The target is a DUF5318 domain-containing protein from Corynebacterium.

Target sequence: MPGPSRLATVGKMHSPIVYGHAISHELERRRVLGNWRAGRVPRRDLCDADFLLRTASSYHGHAADEPCPVCESEQLRHVKWVYGTQLGRRGNTAREDWEIEEIVDAYGEITVHLVEVCPECGWNFLLREMIAYPGERREGRA

Starting minibinder sequence: SDERRAIQRFIGRRLFDFAQSAPDDEQVEEYKELHQLVLGEDFAPGVDYDELERLLDRYLDGEDRDPAAAFRAIKEKIREYIQ

In silico complex, binder last:
Amino acid sequence: MPGPSRLATVGKMHSPIVYGHAISHELERRRVLGNWRAGRVPRRDLCDADFLLRTASSYHGHAADEPCPVCESEQLRHVKWVYGTQLGRRGNTAREDWEIEEIVDAYGEITVHLVEVCPECGWNFLLREMIAYPGERREGRA
Amino acid sequence: SDERRAIQRFIGRRLFDFAQSAPDDEQVEEYKELHQLVLGEDFAPGVDYDELERLLDRYLDGEDRDPAAAFRAIKEKIREYIQ
């Protein structure tokens, strides 16, 4: 993989990150999908992921463990967004776990939102709000 | 080749990281155009795409205050790789 940071991290020591203080939105997710299945909400109101959100899922997302709840696509992805006033232009951006590790190491604890996104139909939903912060150090391990 | 596609994806990701930081509708449309150019068959950065990285890093580090000017510089650099 070209590019400097991901391969170079193998030879560095970083504190592993912890995602804690989670606020789950699973009950709201079930309610929204239930309303759609009952015909009270049209599909287009649920499947409104825009270009930037779909693109973020491609570059910074990872596969979800289940299919899209609306179109059943196996391409459903999870994406994390980072927030914190200390982040400047890096705030409100999609990041992978290894990037979040670097951000937390440089800037301290931050807020992270976990979102699911279907690139096929545009379903998207905020699954969880979390705080990312340093865990215990691990030496000699990539 | 697999290496060429990896470079294209890496550069495309870096452009997206830039676009995320200061989006407006005009910049999103410019990003879409640039993204298609980078992923296209005519994009050939050779061995030297360090200037693209420097332009991005300047902006993310706060050294470049004007997103439109930053996009213009990146667009000009990318077009050098198309021809």

All structures and binding outcomes here are computed predictions, not measurements.

What happens when the binder's Val28, which rests against target Leu52 from helix 2, changes to Ile?

The substitution is predicted to be strongly deleterious. The mutant cannot be placed reliably on the target, so the starting design remains the parent, the design on which further substitutions are made. Ile is only slightly larger than Val, which suggests there is little spare room beside Leu52.

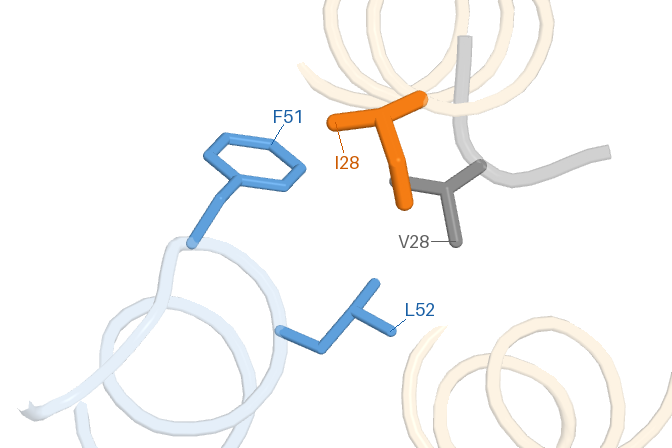
Val28 to Ile, with the old side chain in gray, the new one in orange, and target Phe51 and Leu52 in blue. Dashes in these pictures mark polar contacts in a single prediction; the text goes by what most predictions agree on, which may be fewer bonds.

Binder Lys32 lies against target Phe51, while in a binder loop Gly62 grazes target Arg89 and Arg65 has no lasting contact. How does a mutant with Lys32 to Tyr, Gly62 to Pro and Arg65 to Gln fare?

This combination is predicted to be strongly deleterious, and no dependable complex emerges. A ring may fit against Phe51 less well than lysine's flexible chain, or proline may distort the loop, but the effects cannot be separated.

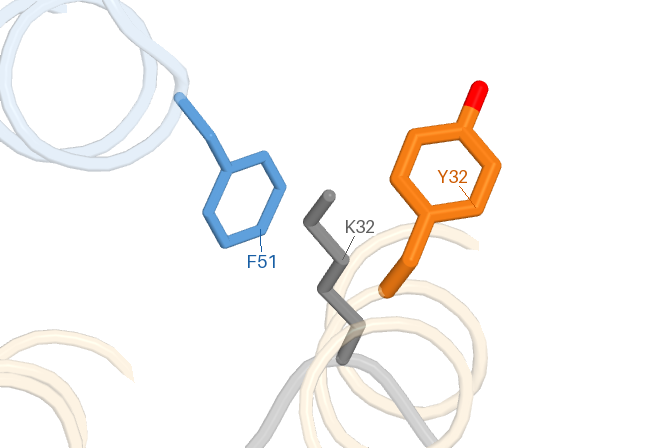
Lys32 to Tyr beside target Phe51.

In binder helix 1, Arg13 leans on target Tyr59 and forms salt bridges with Glu96 and Glu99. His35, in helix 2, touches and hydrogen-bonds to the same tyrosine. What follows from Arg13 to Asn with His35 to Lys?

A strongly deleterious effect is predicted, with no clear binding position. Asn lacks the charge and reach of Arg, and Lys lacks the ring of His, so either could loosen the hold around target Tyr59.

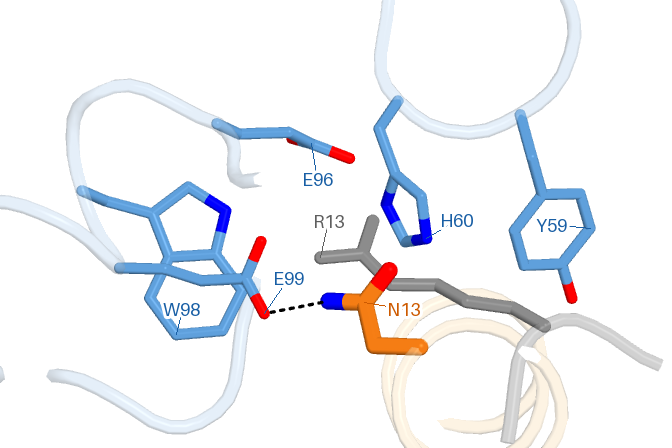
Arg13 to Asn near target Tyr59, Glu96 and Glu99.

What about Asp17 to Glu with Tyr31 to Gln? Binder Asp17 hydrogen-bonds to target His60 and pairs with Arg95, close to the like charge of Glu99. Binder Tyr31 sits against target Phe51.

The pair is predicted to be strongly deleterious, and the mutant's placement is uncertain. The longer acid might miss His60, while Gln would give up aromatic packing with Phe51.

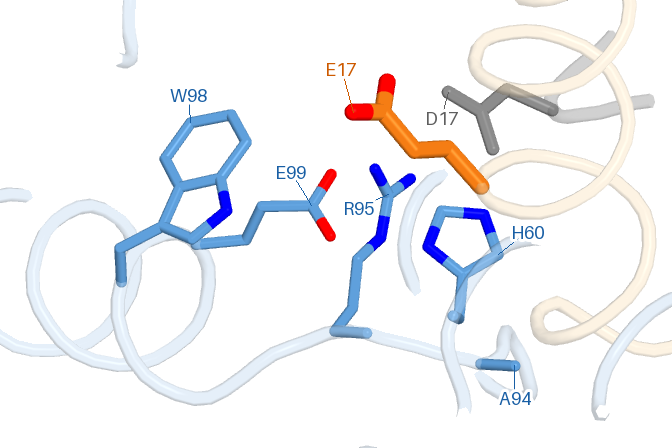
Asp17 to Glu, overlaid on the parent's pose, near target His60, Arg95 and Glu99.

Binder Arg9, in helix 1, hydrogen-bonds to the backbone of target Ser58 and touches Tyr59, whereas Gly46, in helix 3, has no regular target partner. What do Arg9 to Asp and Gly46 to Ser do?

Together they are predicted to be beneficial, and this mutant becomes the parent. Asp9 only brushes target Tyr59, but binder Pro23 and Tyr31 now reach target Leu52. Binder Arg13 loses its salt bridge to Glu99, and the binder's own Tyr59 leaves target Arg89. The added nonpolar packing may outweigh these losses, though neither substitution can be credited alone.

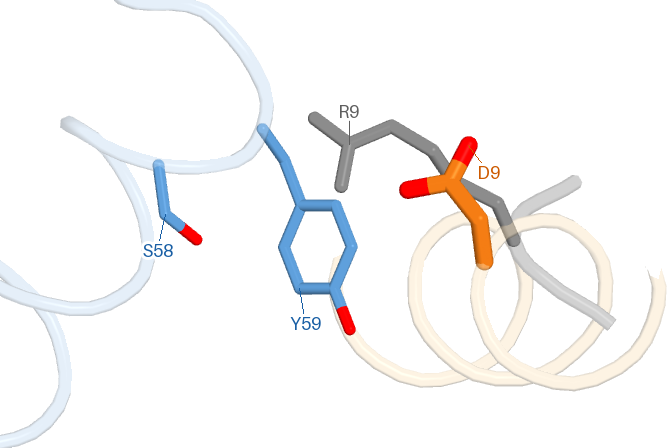
Arg9 to Asp beside target Ser58 and Tyr59.

Binder Phe16, in helix 1, nestles among target Leu52, Thr55, Ala56, Tyr59 and His60. A turn away, Gly12 just reaches that tyrosine. How does the parent respond to Gly12 to Phe with Phe16 to Met?

The change is predicted to be strongly deleterious, leaving no credible bound arrangement. Met probably fills the site less fully than a flat ring, and a large side chain at position 12 may crowd target Tyr59.

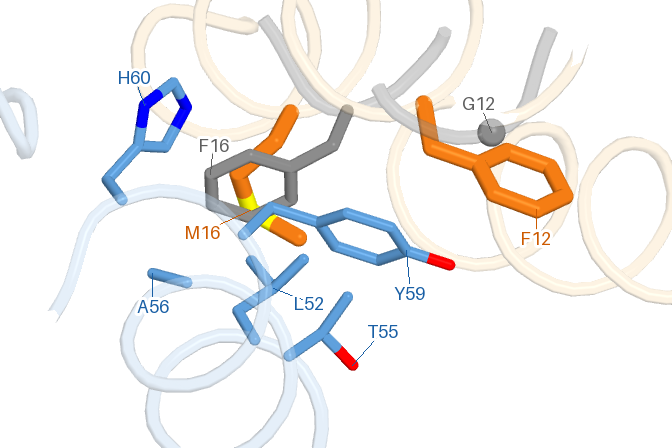
Phe16 to Met and Gly12 to Phe, with target Leu52, Thr55, Ala56, Tyr59 and His60.

What is the effect of Gln20 to Ser alone? This binder glutamine, in helix 1, lies along target strand residues Thr93 and Ala94 and hydrogen-bonds to the Ala94 backbone.

Ser is predicted to be strongly deleterious, and the binder no longer settles convincingly on the target. Although serine can form hydrogen bonds, it is probably too short to reach the strand.

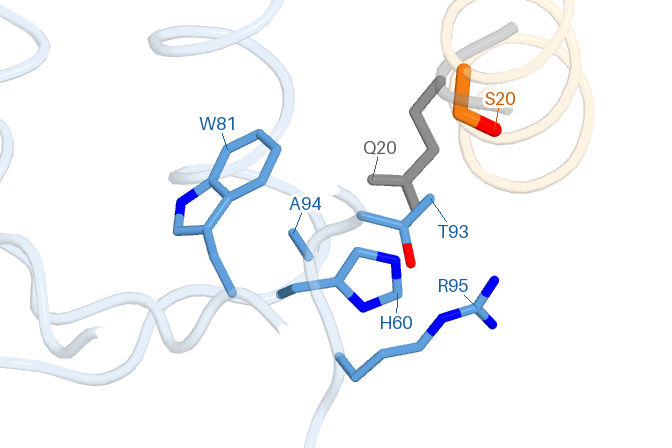
Gln20 to Ser, overlaid on the parent's pose, near target Trp81, Thr93 and Ala94.

In the parent, Phe16 spans the target helix from Leu52 to His60, Asp17 hydrogen-bonds to His60, and loop residue Glu63 bonds through its backbone to target Arg89. What comes of Phe16 to Ile, Asp17 to Leu and Glu63 to Asp?

The set is predicted to be deleterious. Ile16 keeps much of the packing but misses His60, Leu17 touches target His60, Thr93 and Arg95 without the hydrogen bond, and Asp63 disengages. The binder shifts: its Arg13 backbone bonds to His60 and its Tyr59 returns to Arg89, but Gln20 stops packing against Ala94, and Pro23 and Tyr31 leave Leu52. The new contacts apparently fail to make up for the old fit.

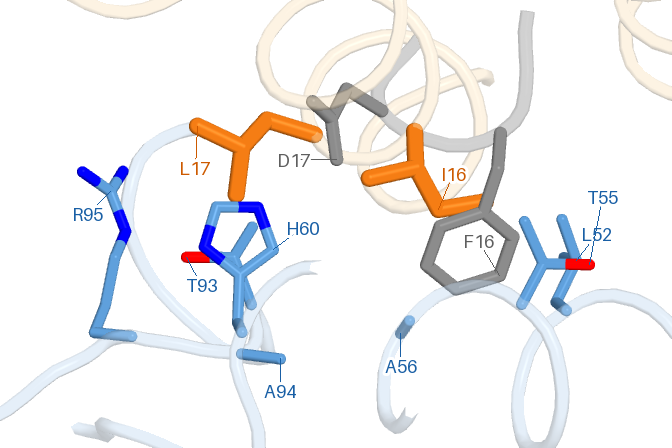
Phe16 to Ile and Asp17 to Leu among target Leu52, His60, Thr93 and Arg95.

Binder Gly12 skims target Tyr59, while binder His35 hydrogen-bonds to it and touches Phe51. Where does Gly12 to Leu with His35 to Ile lead?

The predicted result is strongly deleterious, with no trustworthy model of the complex. Ile cannot supply histidine's hydrogen bond, and Leu may intrude on space that glycine leaves for the tyrosine.

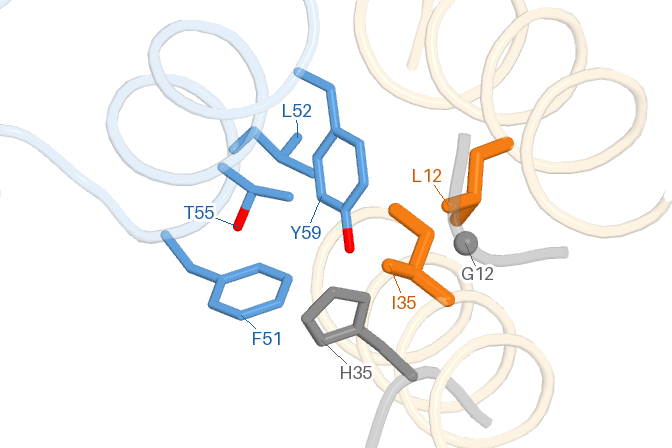
His35 to Ile and Gly12 to Leu near target Phe51, Thr55 and Tyr59.

What if Gly12 to Tyr is paired with Arg13 to Asn? Gly12 sits at the edge of target Tyr59, and Arg13 lies against that residue, bonds to its backbone and pairs with target Glu96.

These substitutions are predicted to be strongly deleterious, and the binding position becomes unclear. Crowding at position 12 and loss of the salt bridge are both plausible causes.

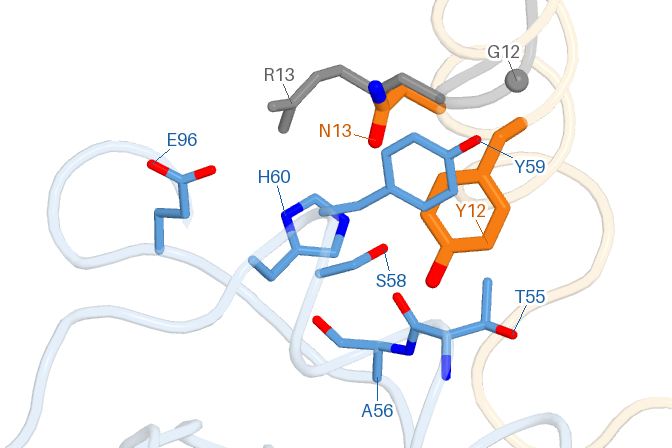
Arg13 to Asn and Gly12 to Tyr, overlaid on the parent's pose, with target Tyr59, His60 and Glu96.

Binder Gln27 in helix 2, Pro45 in helix 3 and Arg65 in a loop all lack persistent target contacts. How do Gln27 to Asn, Pro45 to Glu and Arg65 to Met turn out?

They are predicted to be beneficial as a group and are carried forward in a new parent. None of the new residues engages the target, and binder Pro23 loses its packing against Leu52, so the contacts do not explain the gain. Removing a helical proline might steady the fold, but that is conjecture.

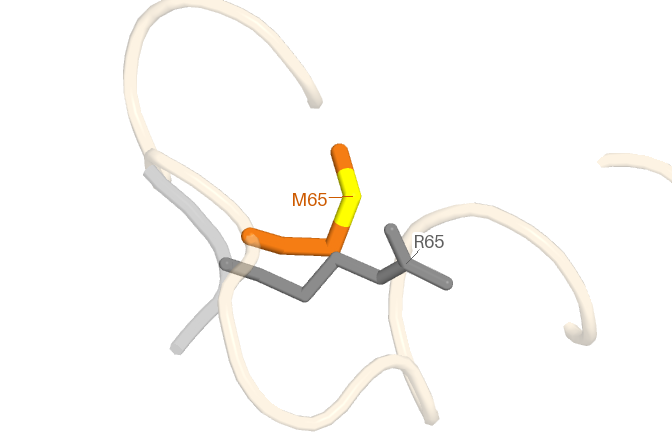
Arg65 to Met, with no target residue close enough to draw.

Binder Arg13 now touches target Tyr59 and His60 and pairs with Glu96, while binder Val28 and Lys32 meet Leu52 and Phe51, respectively. What is expected of Arg13 to Lys, Val28 to Tyr and Lys32 to Trp?

The combination is predicted to be strongly deleterious. Yet most contacts survive: Lys13 keeps Tyr59 and Glu96 but not His60, Tyr28 meets Leu52, and Trp32 meets Phe51. Binder Asp17 even escapes the nearby charge of target Glu99. The contacts say little about so large a drop, though bulky rings may touch the same partners while fitting them poorly.

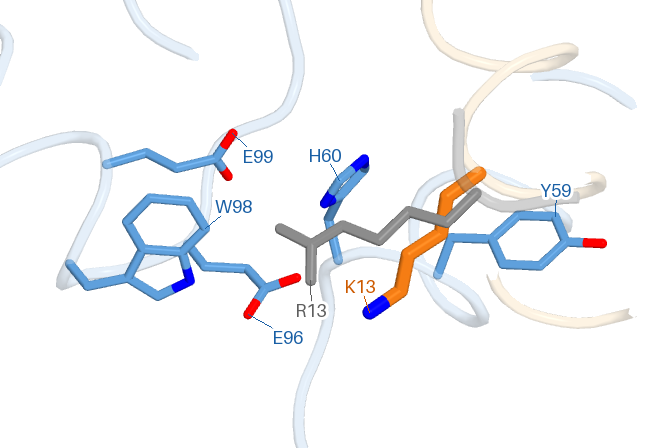
Arg13 to Lys beside target Tyr59, His60 and Glu96.

In binder helix 2, Tyr31 covers target Phe51 and Leu52, and Leu39 makes only glancing contact with target Tyr59. How does Tyr31 to Gln with Leu39 to Tyr compare with the parent?

A deleterious effect is predicted. Tyr39 gains a hydrogen bond to the target tyrosine and binder Asp17 is no longer close to Glu99, but Gln31 hardly reaches Phe51 or Leu52, and binder Phe16 also loses Leu52. Covering this hydrophobic patch seems to matter more than the added bond.

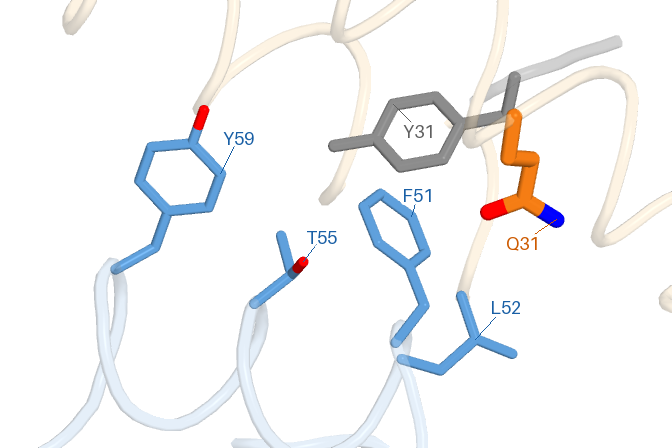
Tyr31 to Gln near target Phe51 and Leu52.

What results from Arg13 to Gln with His35 to Ile? The parent's Arg13 engages target Tyr59, His60 and Glu96, and its His35 rests on Phe51, Thr55 and Tyr59.

This pairing is predicted to be strongly deleterious and yields no reliable bound structure. Neutral Gln cannot form the salt bridge, and branched Ile may fit poorly between the target's rings. Either could be responsible.

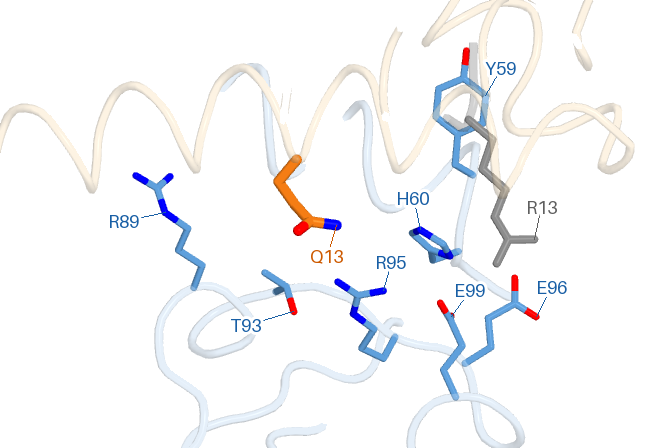
Arg13 to Gln, overlaid on the parent's pose, near target Tyr59, His60 and Glu96.

Binder Gln20 holds the target strand at Thr93 and Ala94, Ser21 lightly brushes target Arg89 and Thr93, and Asn27 has no consistent partner. What happens with Gln20 to Gly, Ser21 to Asp and Asn27 to Lys?

Jointly they are predicted to be strongly deleterious, with the binder's position left in doubt. Losing the glutamine side chain could be enough, judging by the earlier Ser20 mutant, although the other substitutions may contribute.

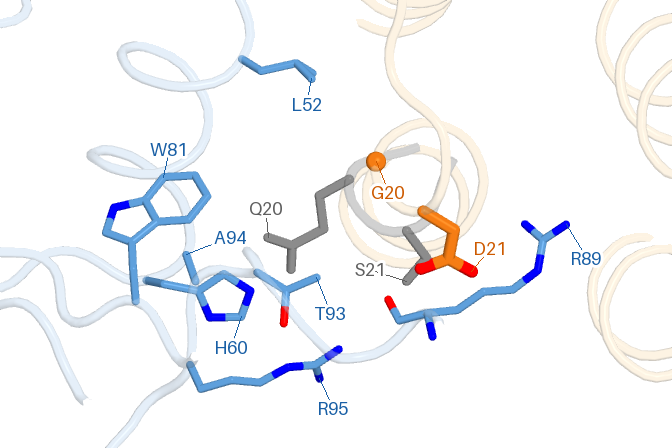
Gln20 to Gly and Ser21 to Asp, overlaid on the parent's pose, with target Arg89, Thr93 and Ala94.

How does Gln20 to Leu fare, given that the glutamine touches target Thr93 and Ala94 and bonds to the Ala94 backbone?

Leu is predicted to be deleterious. It keeps the strand packing and adds target Leu52 and Trp81, but the hydrogen bond is gone, and binder Tyr31 slips off Leu52. The penalty is milder than with Ser, suggesting that bulk does part of glutamine's job and the amide adds to it.

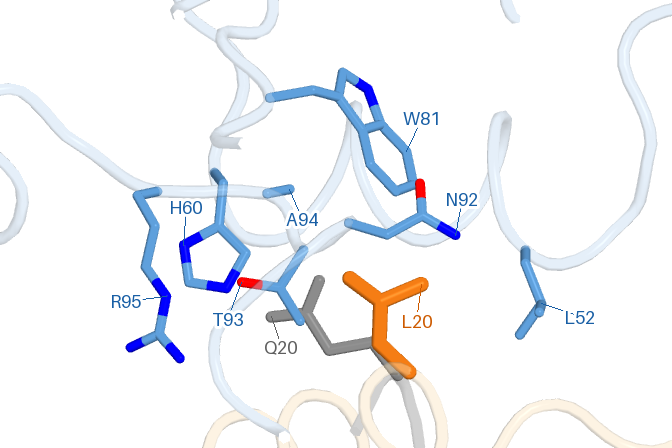
Gln20 to Leu among target Leu52, Trp81, Thr93 and Ala94.

The ring of binder Phe16 contacts target Leu52, Thr55, Ala56, Tyr59 and His60. What does Phe16 to Val do on its own?

It is predicted to be strongly deleterious. Val16 retains Thr55, Ala56 and Tyr59 but loses Leu52 and His60, while binder Tyr31 picks up Thr55. Valine appears too small to span the site, in keeping with the incomplete coverage by Ile.

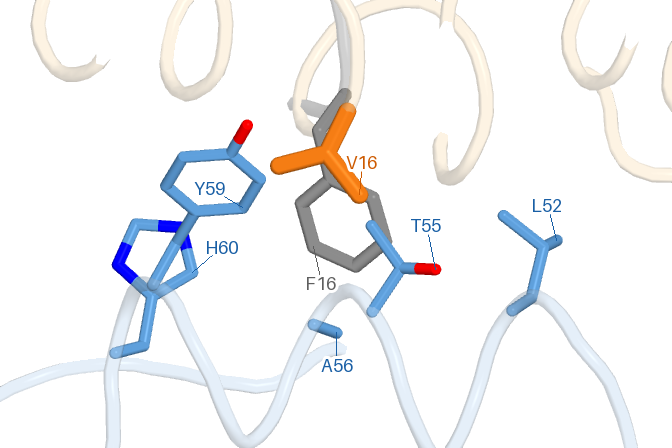
Phe16 to Val facing target Leu52, Thr55, Ala56, Tyr59 and His60.

The binder's own Tyr59, in helix 4, once touched target Arg89 but has no stable contact in the present parent. What is the outcome of Tyr59 to Leu?

The substitution is predicted to be beneficial and is kept. Leu59 likewise makes no lasting target contact, and binder Tyr31 loses its packing against Leu52, so the interface offers no explanation. Leucine may suit the binder's own helix better.

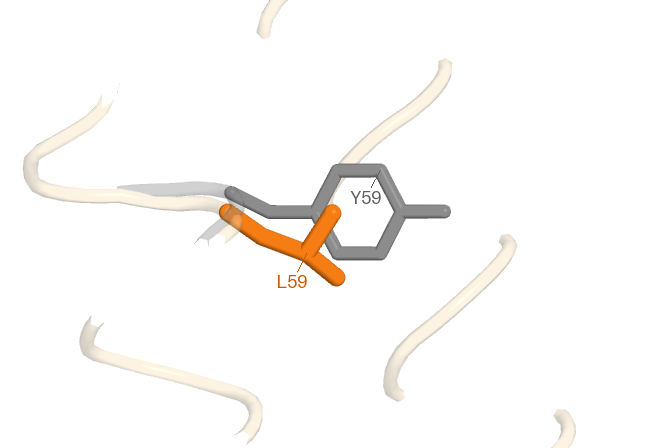
Binder Tyr59 to Leu, with no target residue near enough to show.

This last mutant is the best design overall, with a confidently modelled interface, and is predicted to be far better than the start. It carries Arg9 to Asp, Gln27 to Asn, Pro45 to Glu, Gly46 to Ser, Tyr59 to Leu and Arg65 to Met.

Final sequence: SDERRAIQDFIGRRLFDFAQSAPDDENVEEYKELHQLVLGEDFAESVDYDELERLLDRLLDGEDMDPAAAFRAIKEKIREYIQ

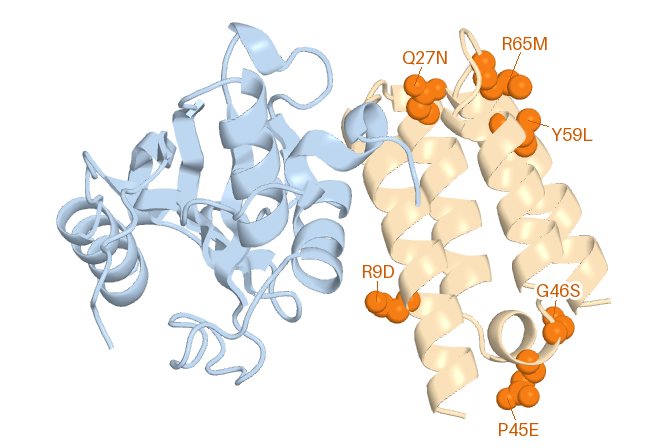
The final complex, with the target in pale blue, the binder in pale orange and side chains that differ from the start as orange spheres.

Against this target, the predictions favor a binder whose helix 1 offers an aromatic Phe16 to span the target helix from Leu52 to His60, and a long, polar Gln20 to reach the Ala94 backbone. On helix 2, they favor a compact Val28 against target Leu52. Single substitutions support each of these preferences. Less direct evidence, from combined substitutions, favors keeping binder Arg13 against target Tyr59, His60 and Glu96, Asp17 bonded to His60, Tyr31 and Lys32 over Phe51, and His35 between Phe51 and Tyr59.

The predictions argue against shortening binder positions 16 or 20 or enlarging position 28 and, more tentatively, against adding bulk at Gly12, placing a ring at 32 or removing the charge at 13. The favored changes lie at the rim of the interface or away from it, and leave its central side chains as they are.